Engineer: The target is the inhibitor I9 domain-containing protein from Fusarium oxysporum: MDATKQIHLIAEGNNRPSSRQNLCVFIRLKAGAPARAHSSYAIRTLIQEKLSAVSNKIRQVFQARSGWAVLTADSETGDFLVEKQAEWAAELGATTVETNK

The starting minibinder is: SLRRILRMLKRLLRELERASDSELDRLIKKLIRIIEKLIKVNNGKDKEAERMWKNYIEILENANKLSPEIKYNLQRAIIMHQIRDVEDMIAQ

In silico complex, binder last:
Amino acid sequence: MDATKQIHLIAEGNNRPSSRQNLCVFIRLKAGAPARAHSSYAIRTLIQEKLSAVSNKIRQVFQARSGWAVLTADSETGDFLVEKQAEWAAELGATTVETNK
Amino acid sequence: SLRRILRMLKRLLRELERASDSELDRLIKKLIRIIEKLIKVNNGKDKEAERMWKNYIEILENANKLSPEIKYNLQRAIIMHQIRDVEDMIAQ
């Protein structure tokens, strides 16, 4: 790849338009589920242990009345969490894992 | 009243959906005020909910360093969950 083509690629990569994407994944739990008593750190750690690819991609975890909200760094990570929910969500006793639509 | 809070949350969500990046901090302040009203209306009745709502205020008060995309999503997630919580409280 010549230097002119390389410079062009760098400039285009830095000029991506911003957009409003959904970065939140919600883990629904039934009432009384043990995961409701976990810390936000424990929820984050469990997900990262099961899915190493999301390491450093979880920005915030906070509890809601019906479960846990997980804010991801990008929409791809959120989609990945939903796609791979069978690998991690059962350990939390989740009834559903969803992105907001 | 709970119904007034519900209307305020729904209005804020619509405002957020149309907001520019420069408006996000102002909307965070509006959300904090609504959560404070919800805590006052709850008046100690549901201490677990009150603890969660106080945690939301803490998270929001520390949100000024976050990217606009994270600020937007944080507010949206909190508002949507609070709408459900308030709807459930009204249904009881």
């Amino acid at each position: 790849m010549d230097a002119t083509k390389q410079i062009h690629l760098i400039a285009e990569g830095n000029n991506r338009p911003s957009s409003r994407q959904n970065l939140c994944v919600f883990i629904r739990l039934k009432a009384g589920a043990p995961a409701r008593a976990h810390s936000s750190y424990a929820i984050r750690t469990l997900i990262q242990e099961k899915l190493s690819a999301v390491s450093n991609k979880i920005r915030q975890v906070f509890q809601a009345r019906s479960g846990w909200a997980v804010l991801t760094a990008d929409s791809e990570t959120g989609d990945f969490l939903v796609e791979k929910q069978a690998e991690w969500a059962a350990e939390l006793g989740a009834t559903t894992v969803e992105t907001n639509k | 009243s709970l119904r007034r809070i519900l209307r305020m949350l729904k209005r804020l969500l619509r405002e957020l959906e149309r907001a520019s990046d420069s408006e996000l901090d102002r909307l965070i302040k509006k959300l904090i005020r609504i959560i404070e009203k919800l805590i006052k209306v709850n008046n100690g009745k549901d201490k677990e909910a009150e603890r969660m709502w106080k945690n939301y205020i803490e998270i929001l008060e520390n949100a000024n360093k976050l990217s606009p995309e994270i600020k937007y999503n944080l507010q949206r997630a909190i508002i949507m969950h609070q709408i459900r919580d308030v709807e459930d409280m009204i249904a009881q």

Analyst: All structures and outcomes here are computed predictions, untested by experiment.

Engineer: The first round makes p.Ala77Val and p.Arg84Glu in binder helix 4. Ala77 rests against target Cys24 and Phe62, and Arg84 lies near target Arg28. Will the binder engage more strongly?

Analyst: Yes, it is predicted to, and this becomes the reference. Val77 meets the same partners, while Glu84 has no steady contact. Valine may fill the hydrophobic patch better, and removing arginine probably relieves charge repulsion, but neither effect is isolated.

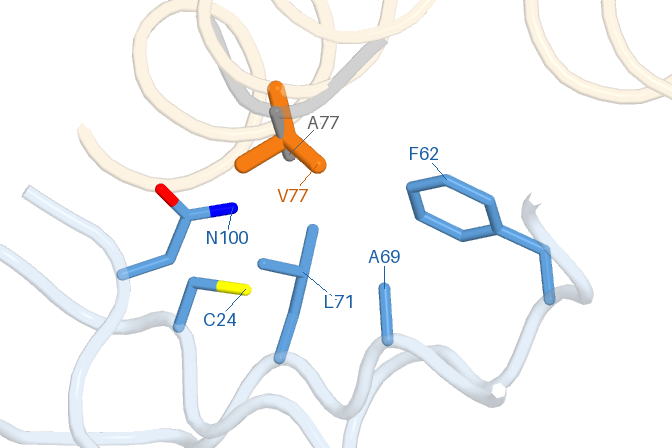
Binder p.Ala77Val, old side chain gray and new orange, with target residues including Cys24 and Phe62 in blue. Here and below, any dashes link polar atoms that lie close in one sampled model; the text follows the consensus of the predictions, so the two can differ.

Engineer: Next come p.Glu36Lys, p.Ile59Leu and p.Ile78Met, in helices 2, 3 and 4. Glu36 has no steady target partner, both isoleucines touch target Phe62, and Ile59 also meets target Gln60. How does recognition change?

Analyst: Predicted recognition improves, so all three join the reference. Leu59 and Met78 contact target Phe62, the Gln60 contact goes, and Lys36 remains unengaged. A better fit around the aromatic ring is plausible, though the credit belongs to the set.

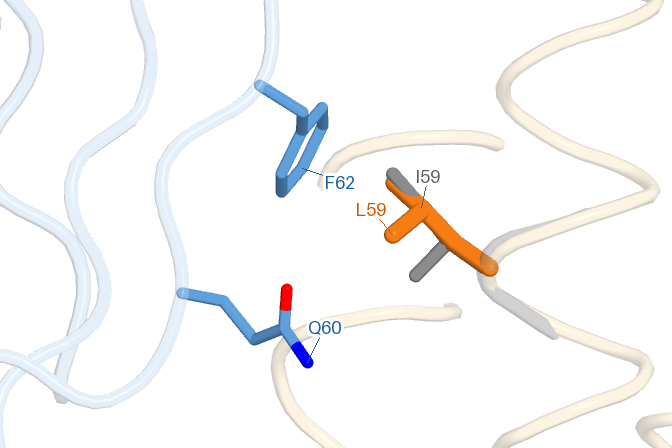
Binder p.Ile59Leu beside target Gln60 and Phe62.

Engineer: Binder Glu17, in helix 1, grazes target Pro17, and Asp85, in helix 4, forms a salt bridge with target Arg65. With p.Glu17Trp and p.Asp85Gln, is binding tighter or looser?

Analyst: Looser, as modelled, so the reference stays. Trp17 lies against target Arg16 and Pro17, but Gln85 only brushes target Arg65, which also trades its bridge with binder Asp46 for one with Asp88. Either the added bulk or the rearranged charge pairing could be responsible.

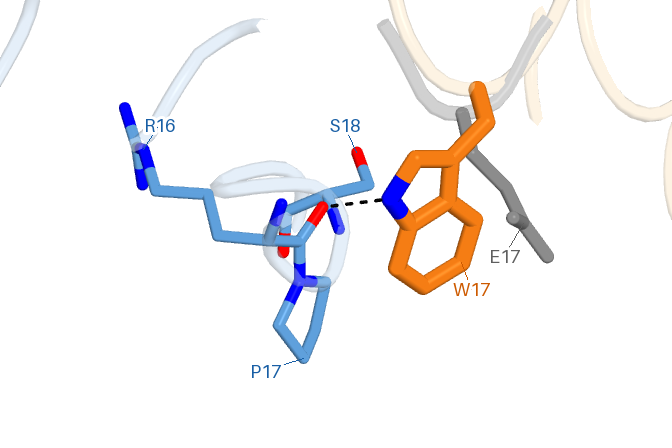
Binder p.Glu17Trp beside target Arg16, Pro17 and Ser18.

Engineer: In binder helix 4, Glu69 pairs with target Arg20, Ile70 touches target Leu23, Arg59 and Leu71, and Leu74 meets target Phe62 and Leu71. Do p.Glu69Asp, p.Ile70Ala and p.Leu74Met improve binding?

Analyst: No, predicted binding is far worse. Asp69 keeps the salt bridge and adds a hydrogen bond to the target's Gln21 backbone, and Met74 retains its partners. Ala70 reaches only target Leu71, however, and binder Asp46 loses target Arg65. Thinner hydrophobic packing may outweigh the new bond.

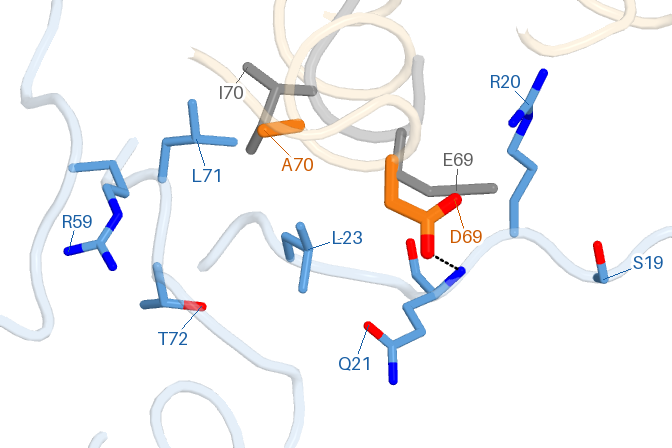
Binder p.Glu69Asp and p.Ile70Ala near target Arg20, Gln21, Leu23, Arg59 and Leu71.

Engineer: Will p.Glu17Asp, p.Leu24Ile and p.Leu59His strengthen engagement? Binder Glu17 skims target Pro17, Leu24 in helix 2 skims target Arg20, and Leu59 leans on target Phe62.

Analyst: No, it is expected to be much weaker. Asp17 has no lasting contact, Ile24 stays marginal, and His59 still meets target Phe62. Binder Ile70 and Asn73 lose target Leu71. The more polar histidine may suit this hydrophobic patch poorly.

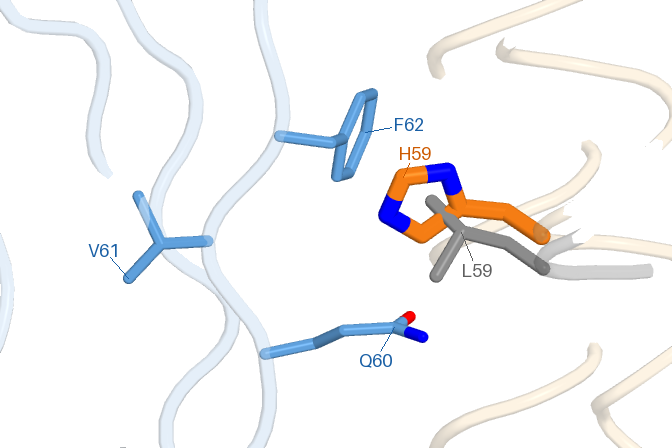
Binder p.Leu59His beside target Gln60, Val61 and Phe62.

Engineer: How do p.Leu24Glu, p.Tyr72Asp and p.Asp85Ser alter recognition? Binder Tyr72, in helix 4, lies against target Arg20, which Leu24 grazes, and Asp85 pairs with target Arg65.

Analyst: Predicted recognition worsens sharply, with no reliable bound arrangement to read contacts from. Acids near an arginine look attractive, but perhaps cannot replace the broad surface of a tyrosine ring.

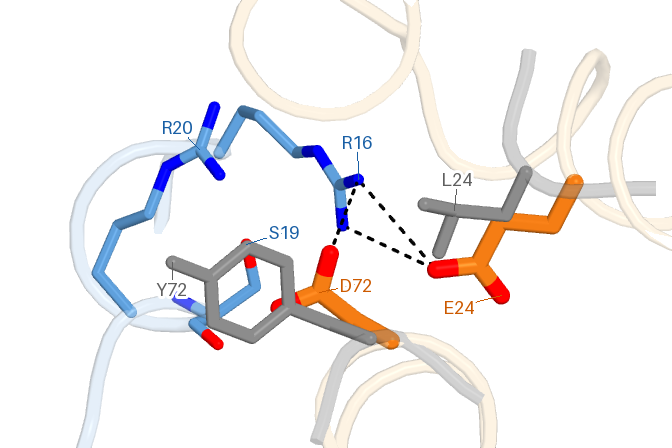
Binder p.Tyr72Asp and p.Leu24Glu near target Arg16, Ser19 and Arg20.

Engineer: Binder Arg18, in helix 1, has no steady target contact. Tyr56, in helix 3, touches target Phe62 and hydrogen-bonds to the target's Gln63 backbone. Do p.Arg18Trp and p.Tyr56Ile tighten or loosen binding?

Analyst: They are predicted to loosen it greatly, leaving the binder's placement uncertain. Isoleucine has neither tyrosine's ring nor its hydroxyl, a likely cost, although the tryptophan could contribute.

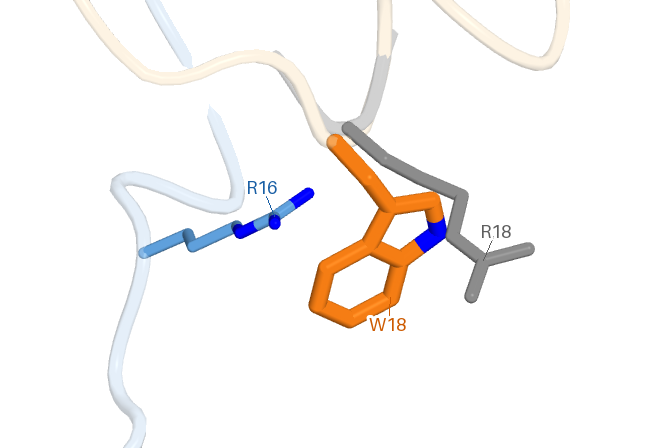
Binder p.Arg18Trp near target Arg16, overlaid on the reference pose.

Engineer: Do p.Glu17Asp, p.Glu23Arg and p.Asn73Asp improve binding? Both binder glutamates have little or no target contact. Asn73, in helix 4, hydrogen-bonds to the backbone of target Gln21 and Leu23 and nestles against target Leu23 and Leu71.

Analyst: No, computed binding is far worse, and no dependable pose emerges. Aspartate has asparagine's size but lacks its hydrogen-bond donor, and its charge may be unwelcome beside leucines.

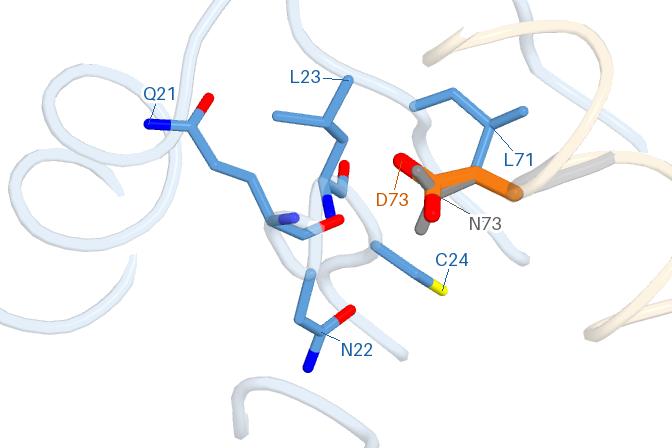
Binder p.Asn73Asp overlaid on the reference pose, near target Gln21, Leu23 and Leu71.

Engineer: Take p.Glu23Leu, p.Tyr56Phe and p.Asn73Gln. Binder Glu23, in helix 2, has no steady target partner, while Tyr56 and Asn73 bond to the target's backbone. Will engagement be stronger?

Analyst: No, much weaker in the prediction. Phe56 keeps target Phe62 but loses the bond to Gln63. Gln73 bonds to target Gln21 but no longer to Leu23, and binder Ala19 loses its backbone bond to target Arg20. These conservative substitutions together seem to upset precisely placed hydrogen bonds.

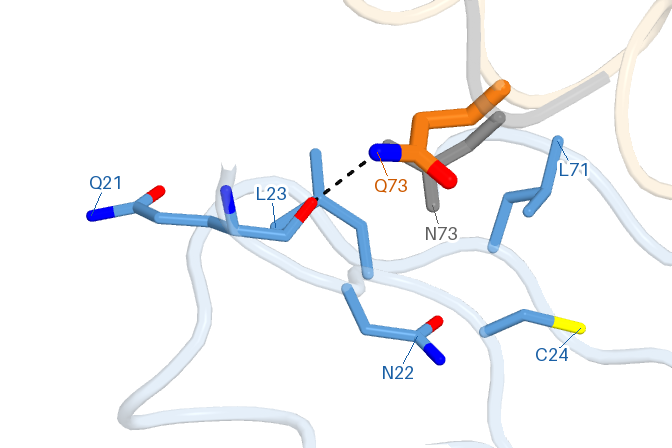
Binder p.Asn73Gln beside target Gln21, Leu23 and Leu71.

Engineer: How is recognition affected by p.Glu17Phe and p.Leu74Ser? Binder Glu17 brushes target Pro17, and Leu74 sits against target Phe62 and Leu71.

Analyst: Modelled recognition deteriorates badly, and the new contacts cannot be assigned. A small, polar serine probably leaves those hydrophobic side chains poorly covered, though Phe17 may share the blame.

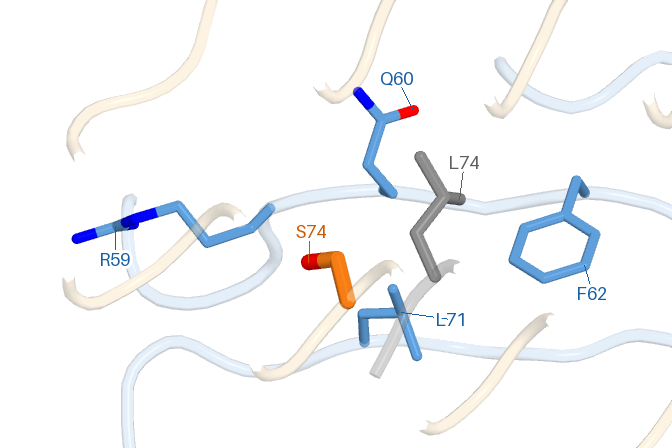
Binder p.Leu74Ser overlaid on the reference pose, near target Phe62 and Leu71.

Engineer: Binder Leu59 contacts target Phe62, and Glu69 bridges to target Arg20. Is the variant with p.Leu59Ala and p.Glu69Asn tighter or looser than the reference?

Analyst: Far looser, by prediction. Ala59 merely grazes target Gln60, and Asn69 only skims target Arg20, Gln21 and Leu23. Binder Glu84 gains a salt bridge with target Arg28, apparently too little to offset the lost packing and charge pairing.

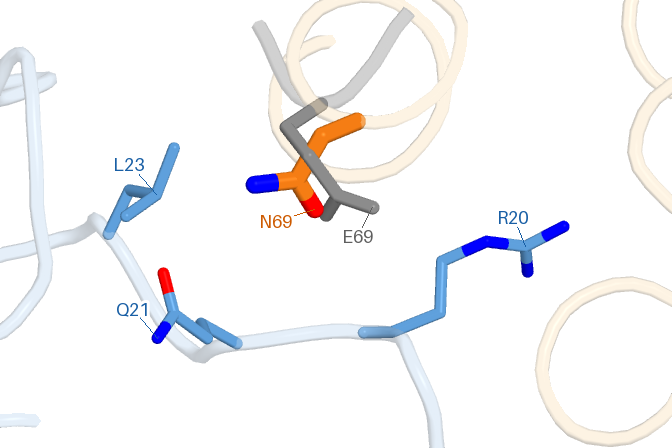
Binder p.Glu69Asn beside target Arg20, Gln21 and Leu23.

Engineer: Do p.Glu69Ala and p.Met78Glu help binding? They replace binder residues that contact target Arg20 and Phe62, respectively.

Analyst: No, expected binding falls steeply, without a trustworthy pose. Alanine cannot pair with arginine, and burying glutamate against a nonpolar ring is probably costly.

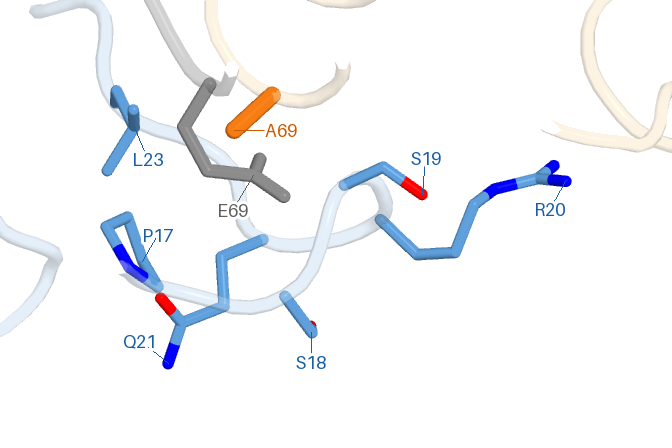
Binder p.Glu69Ala near target Ser19, Arg20, Gln21 and Leu23.

Engineer: Will p.Leu74Phe, p.Arg76Thr and p.Asp85Trp, all in helix 4, give stronger engagement? Leu74 touches target Phe62 and Leu71, Arg76 grazes target Lys101, and Asp85 pairs with target Arg65.

Analyst: No, predicted engagement is much weaker, and the binding geometry is unresolved. The larger aromatic side chains might crowd the interface, but no contacts are available to confirm that.

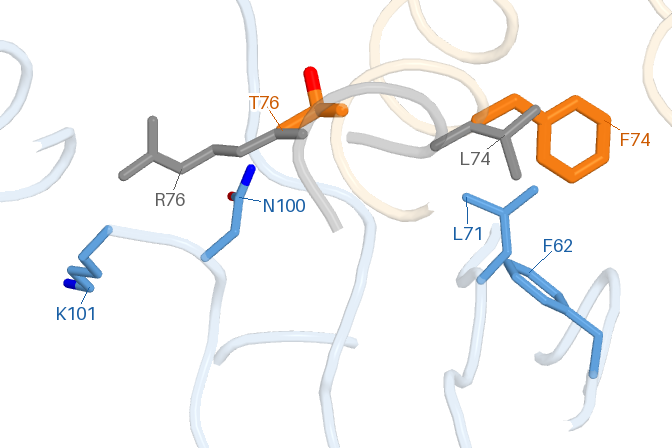
Binder p.Leu74Phe and p.Arg76Thr near target Phe62, Leu71, Asn100 and Lys101.

Engineer: What do p.Leu24Asn, p.Met52Pro and p.Leu66Phe do to recognition? Binder Leu24 brushes target Arg20, Met52 in helix 3 rests on target Gln63 and Ala64, and loop residue Leu66 skims target Gln60.

Analyst: Predicted recognition is about unchanged, and the reference stays. Asn24 has no steady contact, Pro52 keeps target Ala64, and Phe66 remains marginal. Binder Glu69 and Asp85 lose their salt bridges, so neither bridge seems indispensable. New contacts may compensate: binder Asp21 hydrogen-bonds to target Ser19, and binder Ala49 meets target Arg65. The contacts don't explain why this helix tolerates proline.

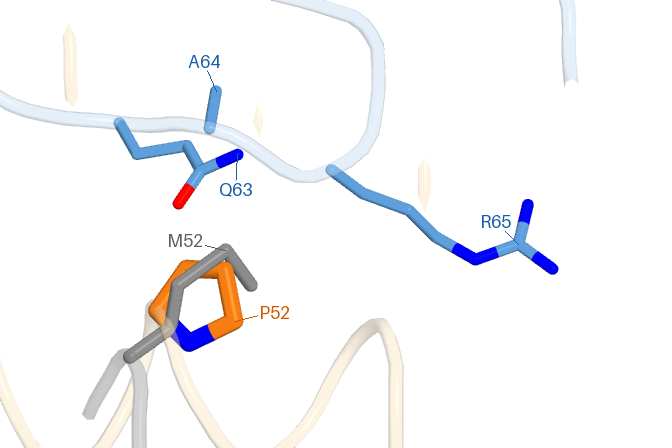
Binder p.Met52Pro beside target Gln63, Ala64 and Arg65.

Engineer: Binder Ser20, in a loop, lightly touches target Arg20, and Asn73 bonds to target Gln21 and Leu23. Is binding tighter or looser with p.Ser20Tyr and p.Asn73Ile?

Analyst: Much looser, as computed, with no convincing placement. Isoleucine could suit the neighbouring leucines, but its side chain cannot hydrogen-bond. That fits a need for asparagine's amide, although position 73 never changes alone.

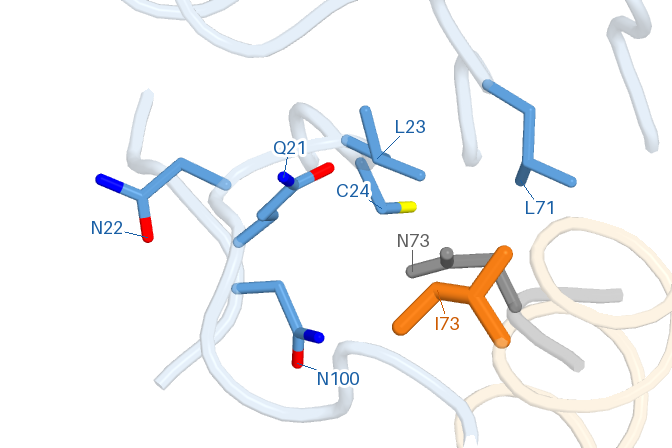
Binder p.Asn73Ile beside target Gln21, Leu23 and Leu71.

Engineer: Do p.Met52Lys, p.Leu59Met and p.Tyr72Glu improve binding? Binder Met52 contacts target Gln63 and Ala64, Leu59 meets target Phe62, and Tyr72 lies against target Arg20.

Analyst: No, predicted binding is far worse, and the pose is too uncertain to interpret. Replacing Tyr72 with an acid is again a suspect, but the added charge at 52 or altered shape at 59 could matter too.

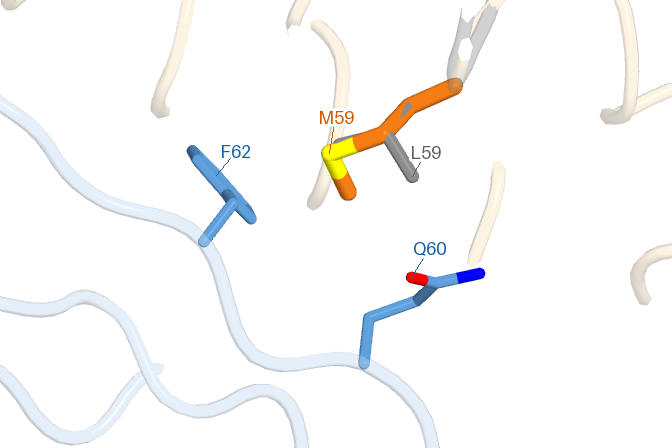
Binder p.Leu59Met overlaid on the reference pose, beside target Gln60 and Phe62.

Engineer: Which design is best overall?

Analyst: The reference from the second round, carrying p.Glu36Lys, p.Ile59Leu, p.Ala77Val, p.Ile78Met and p.Arg84Glu. It is predicted to be far better than the start, with a confidently modelled interface: SLRRILRMLKRLLRELERASDSELDRLIKKLIRIIKKLIKVNNGKDKEAERMWKNYIELLENANKLSPEIKYNLQRVMIMHQIEDVEDMIAQ

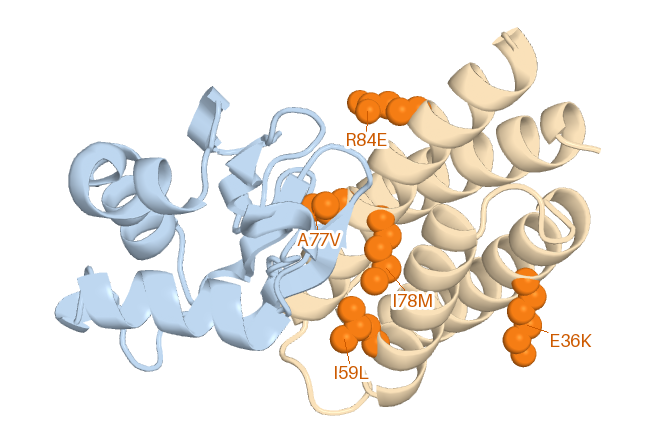
The final complex, with the target pale blue, the binder pale orange and side chains that differ from the start as orange spheres.

Engineer: What does this target want from a binder?

Analyst: The predictions favor hydrophobic cover over the target's strand residues Phe62, Leu71 and Cys24, supplied by binder Leu59, Ile70, Leu74, Val77 and Met78. They also favor side chains that hydrogen-bond to the target's backbone, namely tyrosine at 56 and asparagine at 73.

Around that core, target Arg20 is met by binder Tyr72, Asp21 and Glu69, and target Arg65 by binder Asp46 and Asp85, though some salt bridges appear replaceable. Binder position 84 seems better without a positive charge near target Arg28.

The predictions disfavor small or polar replacements in the hydrophobic patch, acids in place of Tyr72, and even close substitutes for Tyr56 and Asn73. Because every round combines substitutions, each of these preferences remains an inference.